A tryptophan, lying on a strand near a glutamate-bearing loop and two helices, marks this site on an HAD hydrolase-like protein from Alphaproteobacteria.

Target: MVSALTELDRLAHRLSPDLVKNDRLVLCDLDGCLISEGRAYADSAAFLDSCGERLWLISNNSTHCASALSADLADLGLIIPASNILLAGEQTLLHLARLYPQARLALFASEAMEAEARRLGFVLTQSGPDLVLLCRDTQLTLGRLNSAAALVQSGAALWVANTDTAHPGHGGQPIAETGALLAALCAMLSDLRFESIGKPHPHLARLALTPTGVSARDAVFIGDNPATDGATARAIGTRFIQLQRNGAPA

Starting minibinder: MRRYREKRREQAIQLQRYKLRGNGDSEELKKLLKEVGLSVDEYKSMSNLELYEYLVDRGFLSF

Computed backbone of the complex, before any changes:
């Protein structure tokens, strides 16, 4: 069962500057809040503009890097610098690069994430890796799934960028997420253990709070999903606004 | 008075590498565990992420 709202939480149906006028930092989900299916909601640009540098995007996306997403959002009229965009996939790579410089990594992810891993100094290999990182693997095949399972069984440490199983596509069709791939590994292996820093883990939110020096009590988390966004807010100690959108953007 | 923050950080990174690779019984490992305030049993029960979070909380690593 996903988390319910607490007495400190608030429900909103649209974005307005008044929701966050007293907050020094605004942590905001992307999908279901500012955009849906590649389109911005009518209030998104004005809200972003009113928040300015206070707003940070916190997303479980493990397909793209922040720089590419910032450019895509600008095409939609949503101006936010890549440095304020924290994505579970990219931040997991950065985290591992800090902890395990030049680690031997078996990466199951998009080509964009592979390129980023190489820029960070990882040795990308499926021969005796130290680490397996599972992201939303847009290159998935049964062969890649077999390889991931064999490497984990042989002792490579498993990291999973995000545990979301699906997101809705056009017409509500399920689109596979990293968690579906993880479930396949769980079906193949007994007692699978893994590490993850995506929501609801507080790591991504903490990445915004730490460099700004803002106390969690002076920040707000806005999202449409209590189980991920609300749970993240609770874990890091911010207040939470659940945003319930009325349909898809125009 | 001198700060050896870089040496402490290097020791913490080495402990994380031991945890990652399972090199778990050397005298060096035992000395590192004592320096960070962990028993062998506590260390063995931790995940890689739990060890990282412990080291950050105790000031051996910065977030």
């Amino acid at each position: 069962m996903v988390s319910a709202l607490t007495e400190l939480d608030r429900l909103a149906h649209r974005l307005s500057p008044d929701l966050v006028k007293n907050d020094r930092l605004v942590l905001c989900d992307l999908d279901g809040c500012l955009i849906s299916e590649g389109r911005a909601y009518a209030d998104s640009a004005a809200f972003l503009d009113s928040c300015g540098e206070r707003l940070w995007l916190i997303s479980n996306n493990s397909t793209h890097c922040a720089s590419a997403l910032s450019a895509d959002l600008a095409d939609l009229g949503l101006i936010i610098p890549a440095s304020n965009i924290l994505l579970a996939g990219e931040q997991t790579l950065l985290h591992l690069a800090r902890l395990y410089p030049q680690a031997r990594l078996a990466l199951f992810a998009s080509e964009a994430m592979e390129a980023e891993a190489r820029r960070l100094g990882f040795v990308l290999t499926q021969s005796g890796p130290d680490l397996v990182l599972l992201c939303r693997d847009t290159q998935l095949t049964l062969g890649r799934l077999n390889s991931a399972a064999a490497l984990v069984q042989s002792g490579a440490a498993l990291w999973v960028a995000n545990t979301d199983t699906a997101h809705p596509g056009h017409g509500g069709q399920p689109i596979a997420e990293t968690g579906a791939l993880l479930a396949a590994l769980c079906a193949m292996l007994s007692d699978l253990r893994f590490e993850s820093i995506g929501k609801p883990h507080p790591h991504l939110a903490r990445l915004a709070l730490t460099p700004t020096g803002v106390s969690a009590r002076d920040a707000v988390f806005i999202g449409d999903n209590p189980a991920t966004d609300g749970a993240t807010a609770r874990a890091i100690g911010t207040r939470f606004i659940q945003l319930q959108r009325n349909g898809a953007p125009a | 008075m001198r700060r050896y923050r870089e040496k402490r950080r290097e020791q913490a990174i080495q402990l994380q590498r031991y945890k990652l690779r399972g090199n778990g019984d050397s005298e060096e490992l035992k000395k590192l565990l004592k320096e960070v305030g962990l028993s062998v049993d506590e260390y063995k029960s931790m995940s890689n992420l739990e060890l990282y979070e412990y080291l950050v909380d105790r000031g051996f690593l910065s977030f």

However plausible they seem, all structures and binding effects here are computed, not measured. The tryptophan is Trp159; residues numbered 95 and above belong to the target, and those up to 63 to the binder. Each trial modifies the baseline, the best design so far.

## Trial 1: Positions 48 and 63

Problem: Asn48 makes a backbone hydrogen bond to Glu195, while the terminal Phe63 rests against His203, Arg206, Leu207 and Thr210. What do Asn48His and Phe63Tyr do?

Solution: They are predicted to boost binding, and both enter the baseline. The contacts persist, Tyr63 adds a hydrogen bond to Arg206, and the binder's Gln16 and Arg17 engage Tyr100. These additions may explain the gain, though neither substitution is isolated.

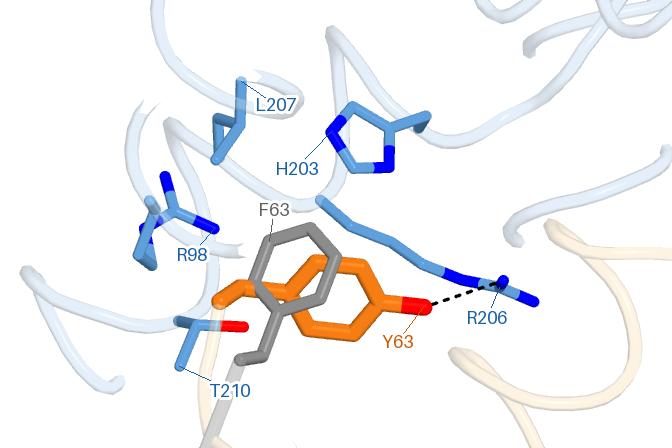
Phe63Tyr beside Arg206 and Leu207, with the old side chain gray, the new orange and target residues blue. Each close-up shows one of several predicted models, with close polar atoms joined by dashes; the description keeps to bonds found in a majority of the models.

## Trial 2: Positions 20 and 52

Problem: Leu20, on binder helix 1, touches Tyr100, Asp130 and Leu131. Tyr52, on helix 4, meets His95, Leu99 and His203 and hydrogen-bonds to Arg98. How do Leu20Phe and Tyr52Arg fare?

Solution: The pair is far inferior by the score, and the model cannot place the binder reliably. Arginine may be a poor match for a partly nonpolar patch beside the positive Arg98.

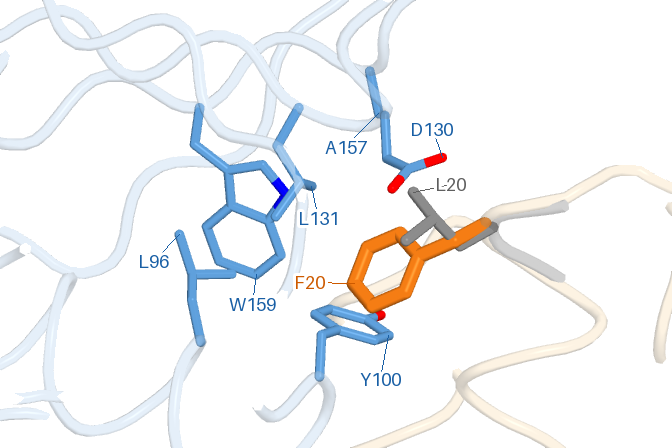
Leu20Phe, laid onto the earlier pose, near Tyr100, Leu131 and Trp159.

## Trial 3: Positions 20, 61 and 63

Problem: Leu20 sits against Tyr100 and Leu131; in the tail, Leu61 grazes Leu99 and Tyr63 bonds to Arg206. What follows from Leu20Tyr, Leu61Arg and Tyr63His?

Solution: Predicted binding hardly changes, so the baseline stays. The binder shifts, Tyr20 hydrogen-bonds to the Pro101 backbone, and Arg61 and His63 only brush the target. New helix 1 contacts around Pro101 may offset those the tail loses.

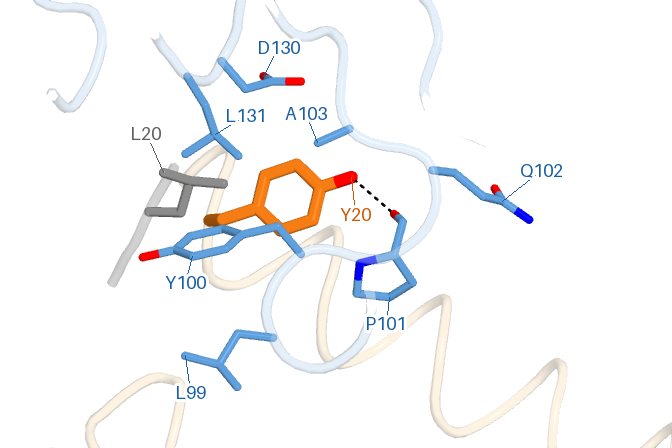
Leu20Tyr among Tyr100, Pro101, Ala103 and Asp130.

## Trial 4: Positions 49 and 52

Problem: On helix 4, Leu49 contacts Glu195, Ile197 and His201, and Tyr52 bonds to Arg98. What happens when Leu49Val and Tyr52Phe trim both?

Solution: The result is a predicted gain, and both are carried forward. Val49 adds contact with Trp159 and a backbone hydrogen bond to Glu195, and His48 also reaches Trp159. Phe52 keeps His95 and His203 but loses the Arg98 bond. Smaller side chains may seat the helix better, even though Glu53 gives up a salt bridge to Arg206.

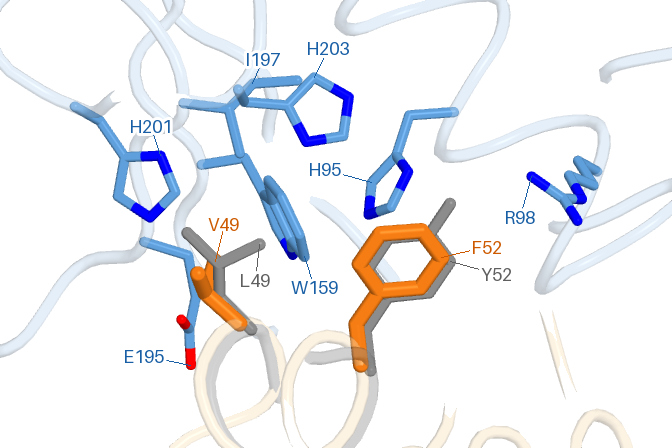
Leu49Val and Tyr52Phe with His95, Trp159, Glu195 and His203.

## Trial 5: Positions 16 and 52

Problem: Gln16, on helix 1, touches Leu99 and hydrogen-bonds to Tyr100; Phe52 lies against His95 and His203. What about Gln16Met with Phe52Thr?

Solution: This is computed to be strongly unfavorable. Met16 touches both partners without the bond, while Thr52 reaches only Leu99. Threonine is probably too short to replace a ring against the histidines.

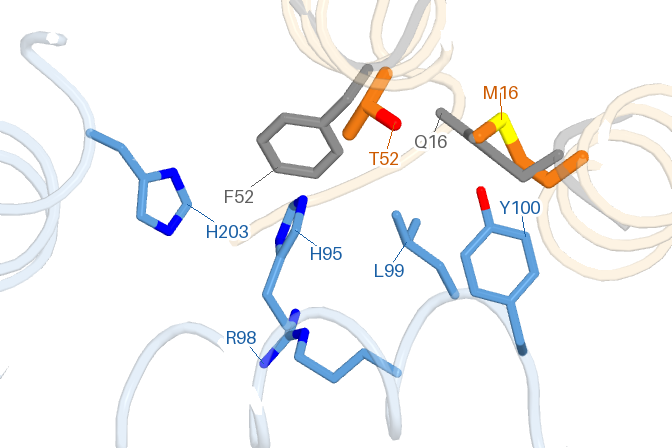
Phe52Thr and Gln16Met near His95, Leu99, Tyr100 and His203.

## Trial 6: Positions 20 and 48

Problem: Leu20 meets Tyr100, Asp130 and Leu131. His48, on helix 4, now hydrogen-bonds to Tyr100 and leans on Trp159 and Glu195. How does the model judge Leu20Arg with His48Ile?

Solution: It predicts a large loss and finds no dependable arrangement. Isoleucine cannot make histidine's side-chain hydrogen bond, and arginine may suit Leu131 poorly despite the nearby Asp130.

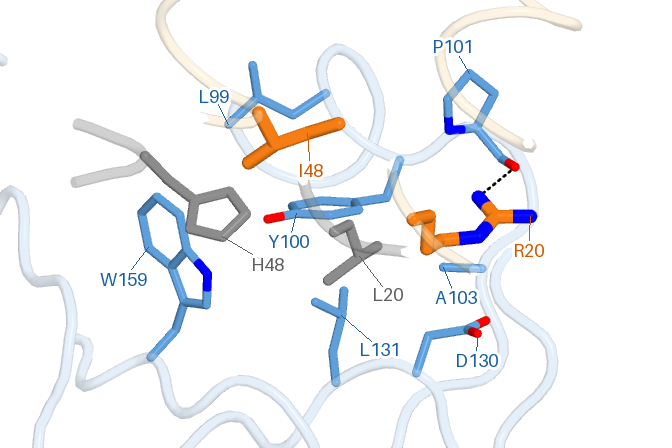
Leu20Arg and His48Ile around Tyr100, Asp130 and Trp159.

## Trial 7: Positions 20 and 48 again

Problem: Leu20 and His48 both contact the aromatic Tyr100. What if Leu20Trp and His48Tyr offer it large rings?

Solution: By the model, this variant is much less likely to bind, and its placement is uncertain. Two enlarged side chains may crowd each other around Tyr100.

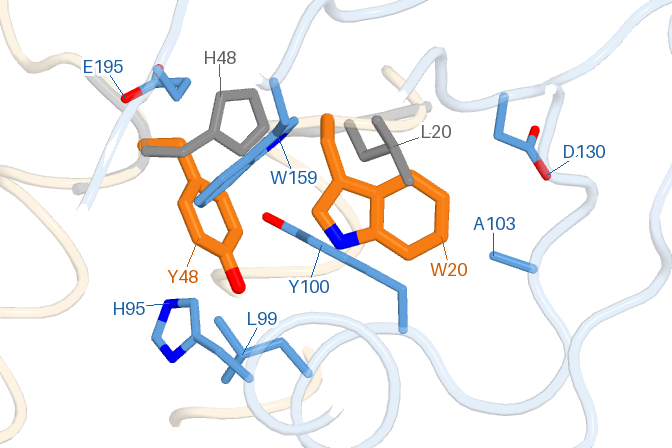
Leu20Trp and His48Tyr, superimposed on the earlier pose, near Tyr100, Trp159 and Glu195.

## Trial 8: Positions 21 and 63

Problem: Arg21, on helix 1, forms a salt bridge with Asp130, and Tyr63 lies along the helix bearing Arg206. Where do Arg21Met and Tyr63Phe lead?

Solution: They are predicted to diminish binding sharply, leaving no trustworthy pose. Since phenylalanine fits position 63 in the starting design, the lost salt bridge is the likelier cause.

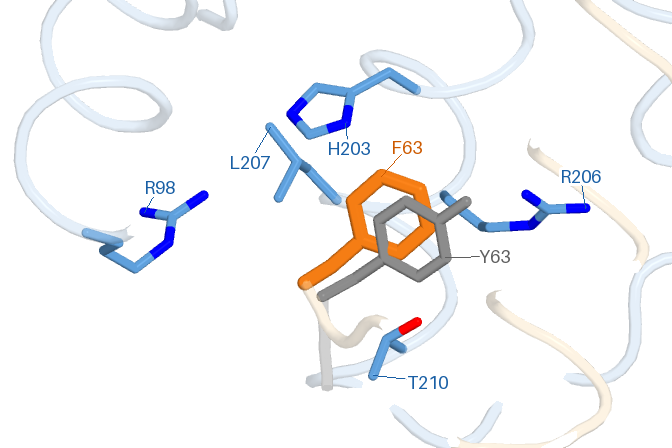
Tyr63Phe beside His203, Arg206, Leu207 and Thr210.

## Trial 9: Positions 17, 53 and 63

Problem: Arg17 on helix 1 touches Tyr100, Glu53 on helix 4 hydrogen-bonds to His201, and Tyr63 covers Leu207 and its neighbors. What comes of Arg17Trp, Glu53Ser and Tyr63Asn?

Solution: A large predicted loss follows. With no reliable complex to inspect, contacts cannot show which substitution is responsible.

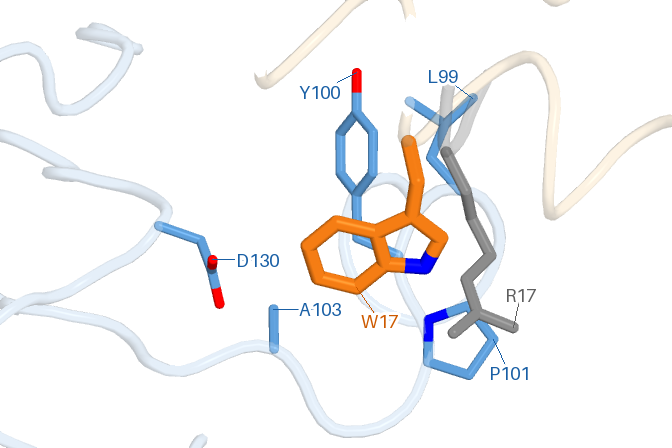
Arg17Trp near Leu99, Tyr100 and Pro101.

## Trial 10: Positions 9, 13 and 45

Problem: On helix 1, Arg9 has no stable partner and Ile13 touches Leu99; Ser45, on helix 3, makes no lasting target contact. What is the effect of Arg9Glu, Ile13Leu and Ser45Ala?

Solution: The trio is superior by the score and joins the baseline. Glu9 forms a salt bridge with Arg98, Leu13 skims Arg98 and Leu99, and Ala45 stays uninvolved. Arg17 gains a hydrogen bond to the Arg98 backbone. Reversing the charge near Arg98 plausibly helps, though it is not tested alone.

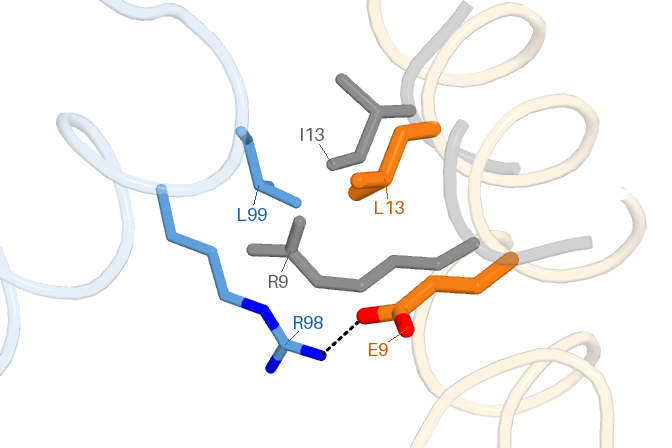
Ile13Leu and Arg9Glu beside Arg98 and Leu99.

## Trial 11: Positions 9 and 52

Problem: Glu9 pairs with Arg98, and Phe52 nestles among His95, Leu99 and His203. How do Glu9His and Phe52Ser compare?

Solution: They are computed to be highly unfavorable, and no convincing pose emerges. Losing the negative charge, the ring's broad surface or both could account for this.

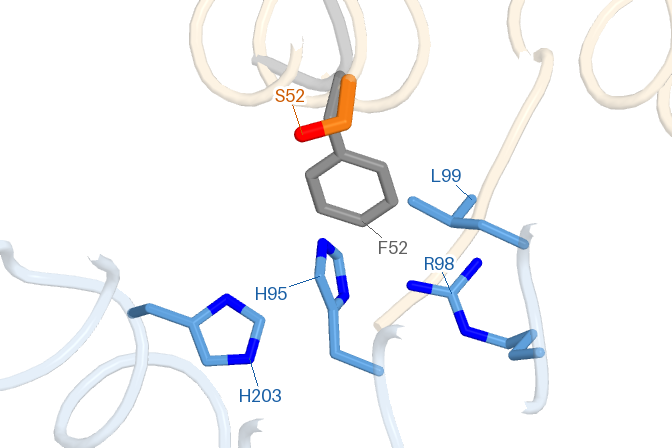
Phe52Ser with His95, Leu99 and His203.

## Trial 12: Positions 17 and 52

Problem: Arg17 now hydrogen-bonds to the backbone of Arg98 and Leu99, while Phe52 spans His95, Leu99 and His203. What do Arg17Ala and Phe52Leu bring?

Solution: Predicted binding falls steeply, and the binder's position is unresolved. Alanine cannot supply arginine's hydrogen bonds, and leucine, though hydrophobic, may fit the histidines less well than a flat ring.

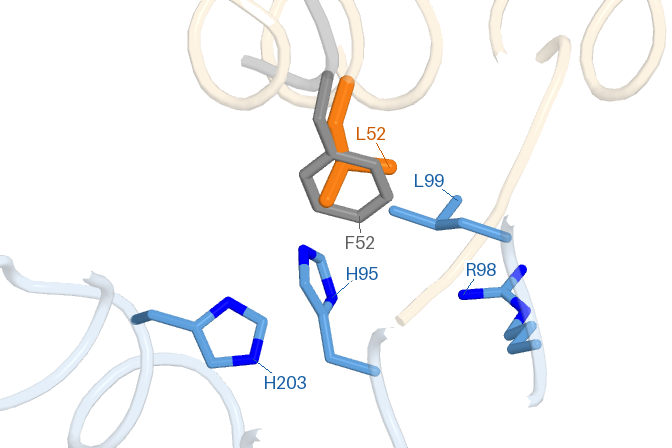
Phe52Leu near His95, Leu99 and His203.

## Trial 13: Positions 16 and 56

Problem: Gln16 touches Leu99 and bonds to Tyr100; Val56, on helix 4, has no consistent partner. How does Gln16Met fare alongside Val56Ala?

Solution: The pair is computed to be about neutral and is not kept. Met16 retains Leu99 without the bond, and Ala56 gains no partner. That bond seems dispensable, which points to Phe52Thr as the trouble in trial 5.

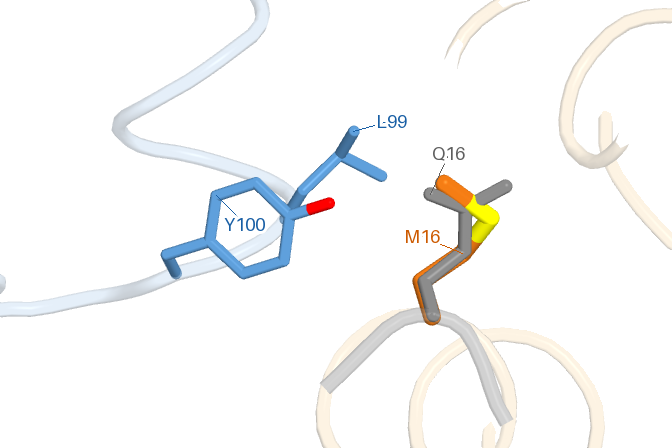
Gln16Met beside Leu99 and Tyr100.

## Trial 14: Positions 17 and 47

Problem: Arg17 holds the target backbone at Arg98 and Leu99, and Ser47, in a loop, hydrogen-bonds to Glu195. What results from Arg17Trp and Ser47Asn?

Solution: The design is far inferior by the score. Trp17 lies against Tyr100, Ala103 and Asp130, and Asn47 touches Glu195, but neither keeps its predecessor's hydrogen bonding. Surface contact apparently cannot compensate.

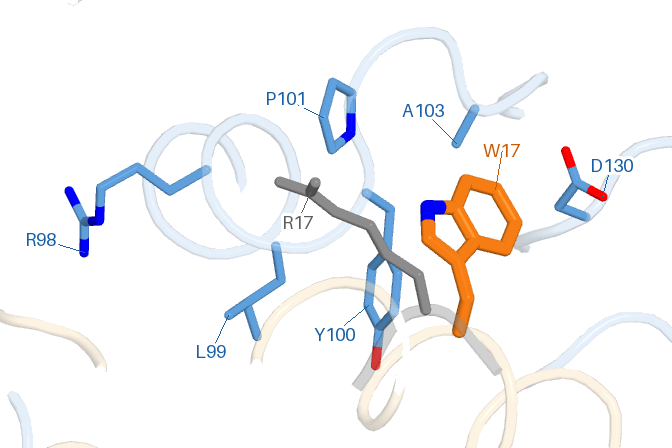
Arg17Trp among Arg98, Leu99, Tyr100 and Asp130.

## Trial 15: Positions 16 and 21

Problem: Gln16 bonds to Tyr100, and Arg21 pairs with Asp130. What changes with Gln16Glu and Arg21Lys?

Solution: The variant is roughly level by the score, and the baseline stands. Glu16 keeps the hydrogen bond and Lys21 the salt bridge, suggesting that charge matters more than exact shape at position 21.

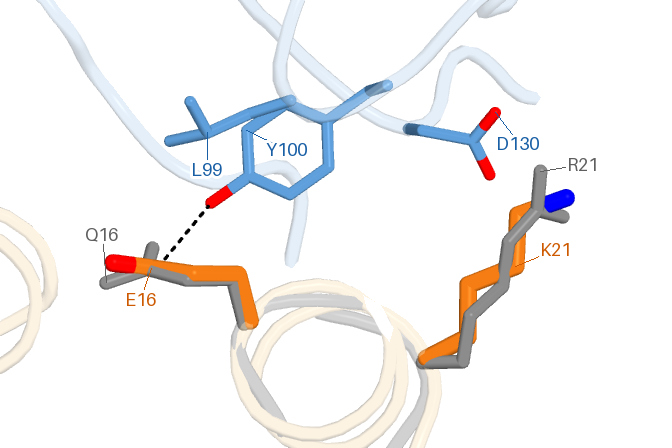
Gln16Glu and Arg21Lys with Leu99, Tyr100 and Asp130.

## Trial 16: Positions 9 and 52 again

Problem: Glu9 bridges to Arg98, and Phe52 contacts His95, Leu99 and His203. How do Glu9Phe and Phe52His perform?

Solution: They are predicted to diminish binding. Phe9 only grazes Arg98, and His52 keeps His95 and Leu99 but loses His203. The missing salt bridge and the smaller, more polar ring may both contribute.

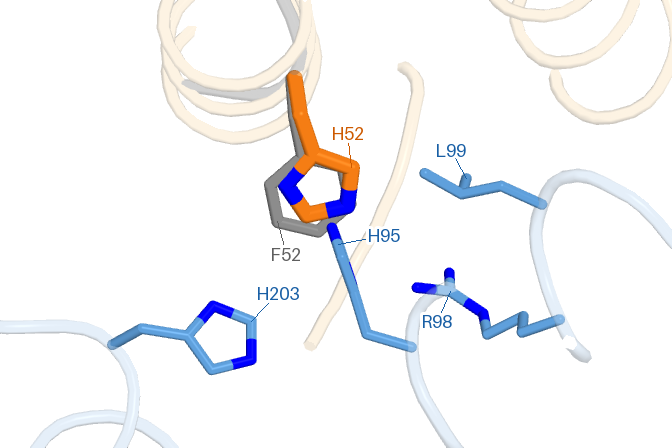
Phe52His beside His95, Leu99 and His203.

## What the target wants

The best design, far superior to the start by the score, carries Arg9Glu, Ile13Leu, Ser45Ala, Asn48His, Leu49Val, Tyr52Phe and Phe63Tyr.

Final sequence: MRRYREKREEQALQLQRYKLRGNGDSEELKKLLKEVGLSVDEYKAMSHVELFEYLVDRGFLSY

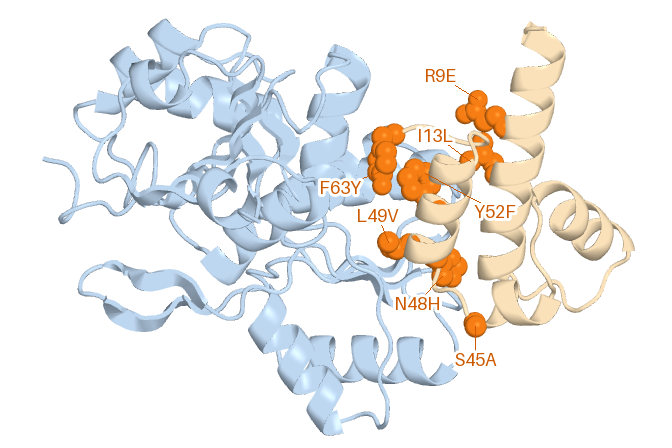
The final complex, with the target pale blue, the binder pale orange and substituted side chains as orange spheres.

Because substitutions come in groups, single-position preferences are inferences. On helix 1, the predictions favor an acid at 9 for Arg98, arginine at 17 for the target backbone, leucine at 20 against Tyr100 and Leu131, and a positive charge at 21 for Asp130. Position 16 is more permissive.

Around helix 4, they favor Ser47 and His48 bonding to Glu195, a compact valine at 49 by Trp159, and phenylalanine at 52 among His95, Leu99 and His203. Glu53 bonds to His201 and Tyr63 to Arg206, though neither is shown to be essential.

The predictions argue against small or charged side chains at 52, enlarging 20 and 48 together, and trading the charged residues at 9, 17 or 21 for nonpolar ones.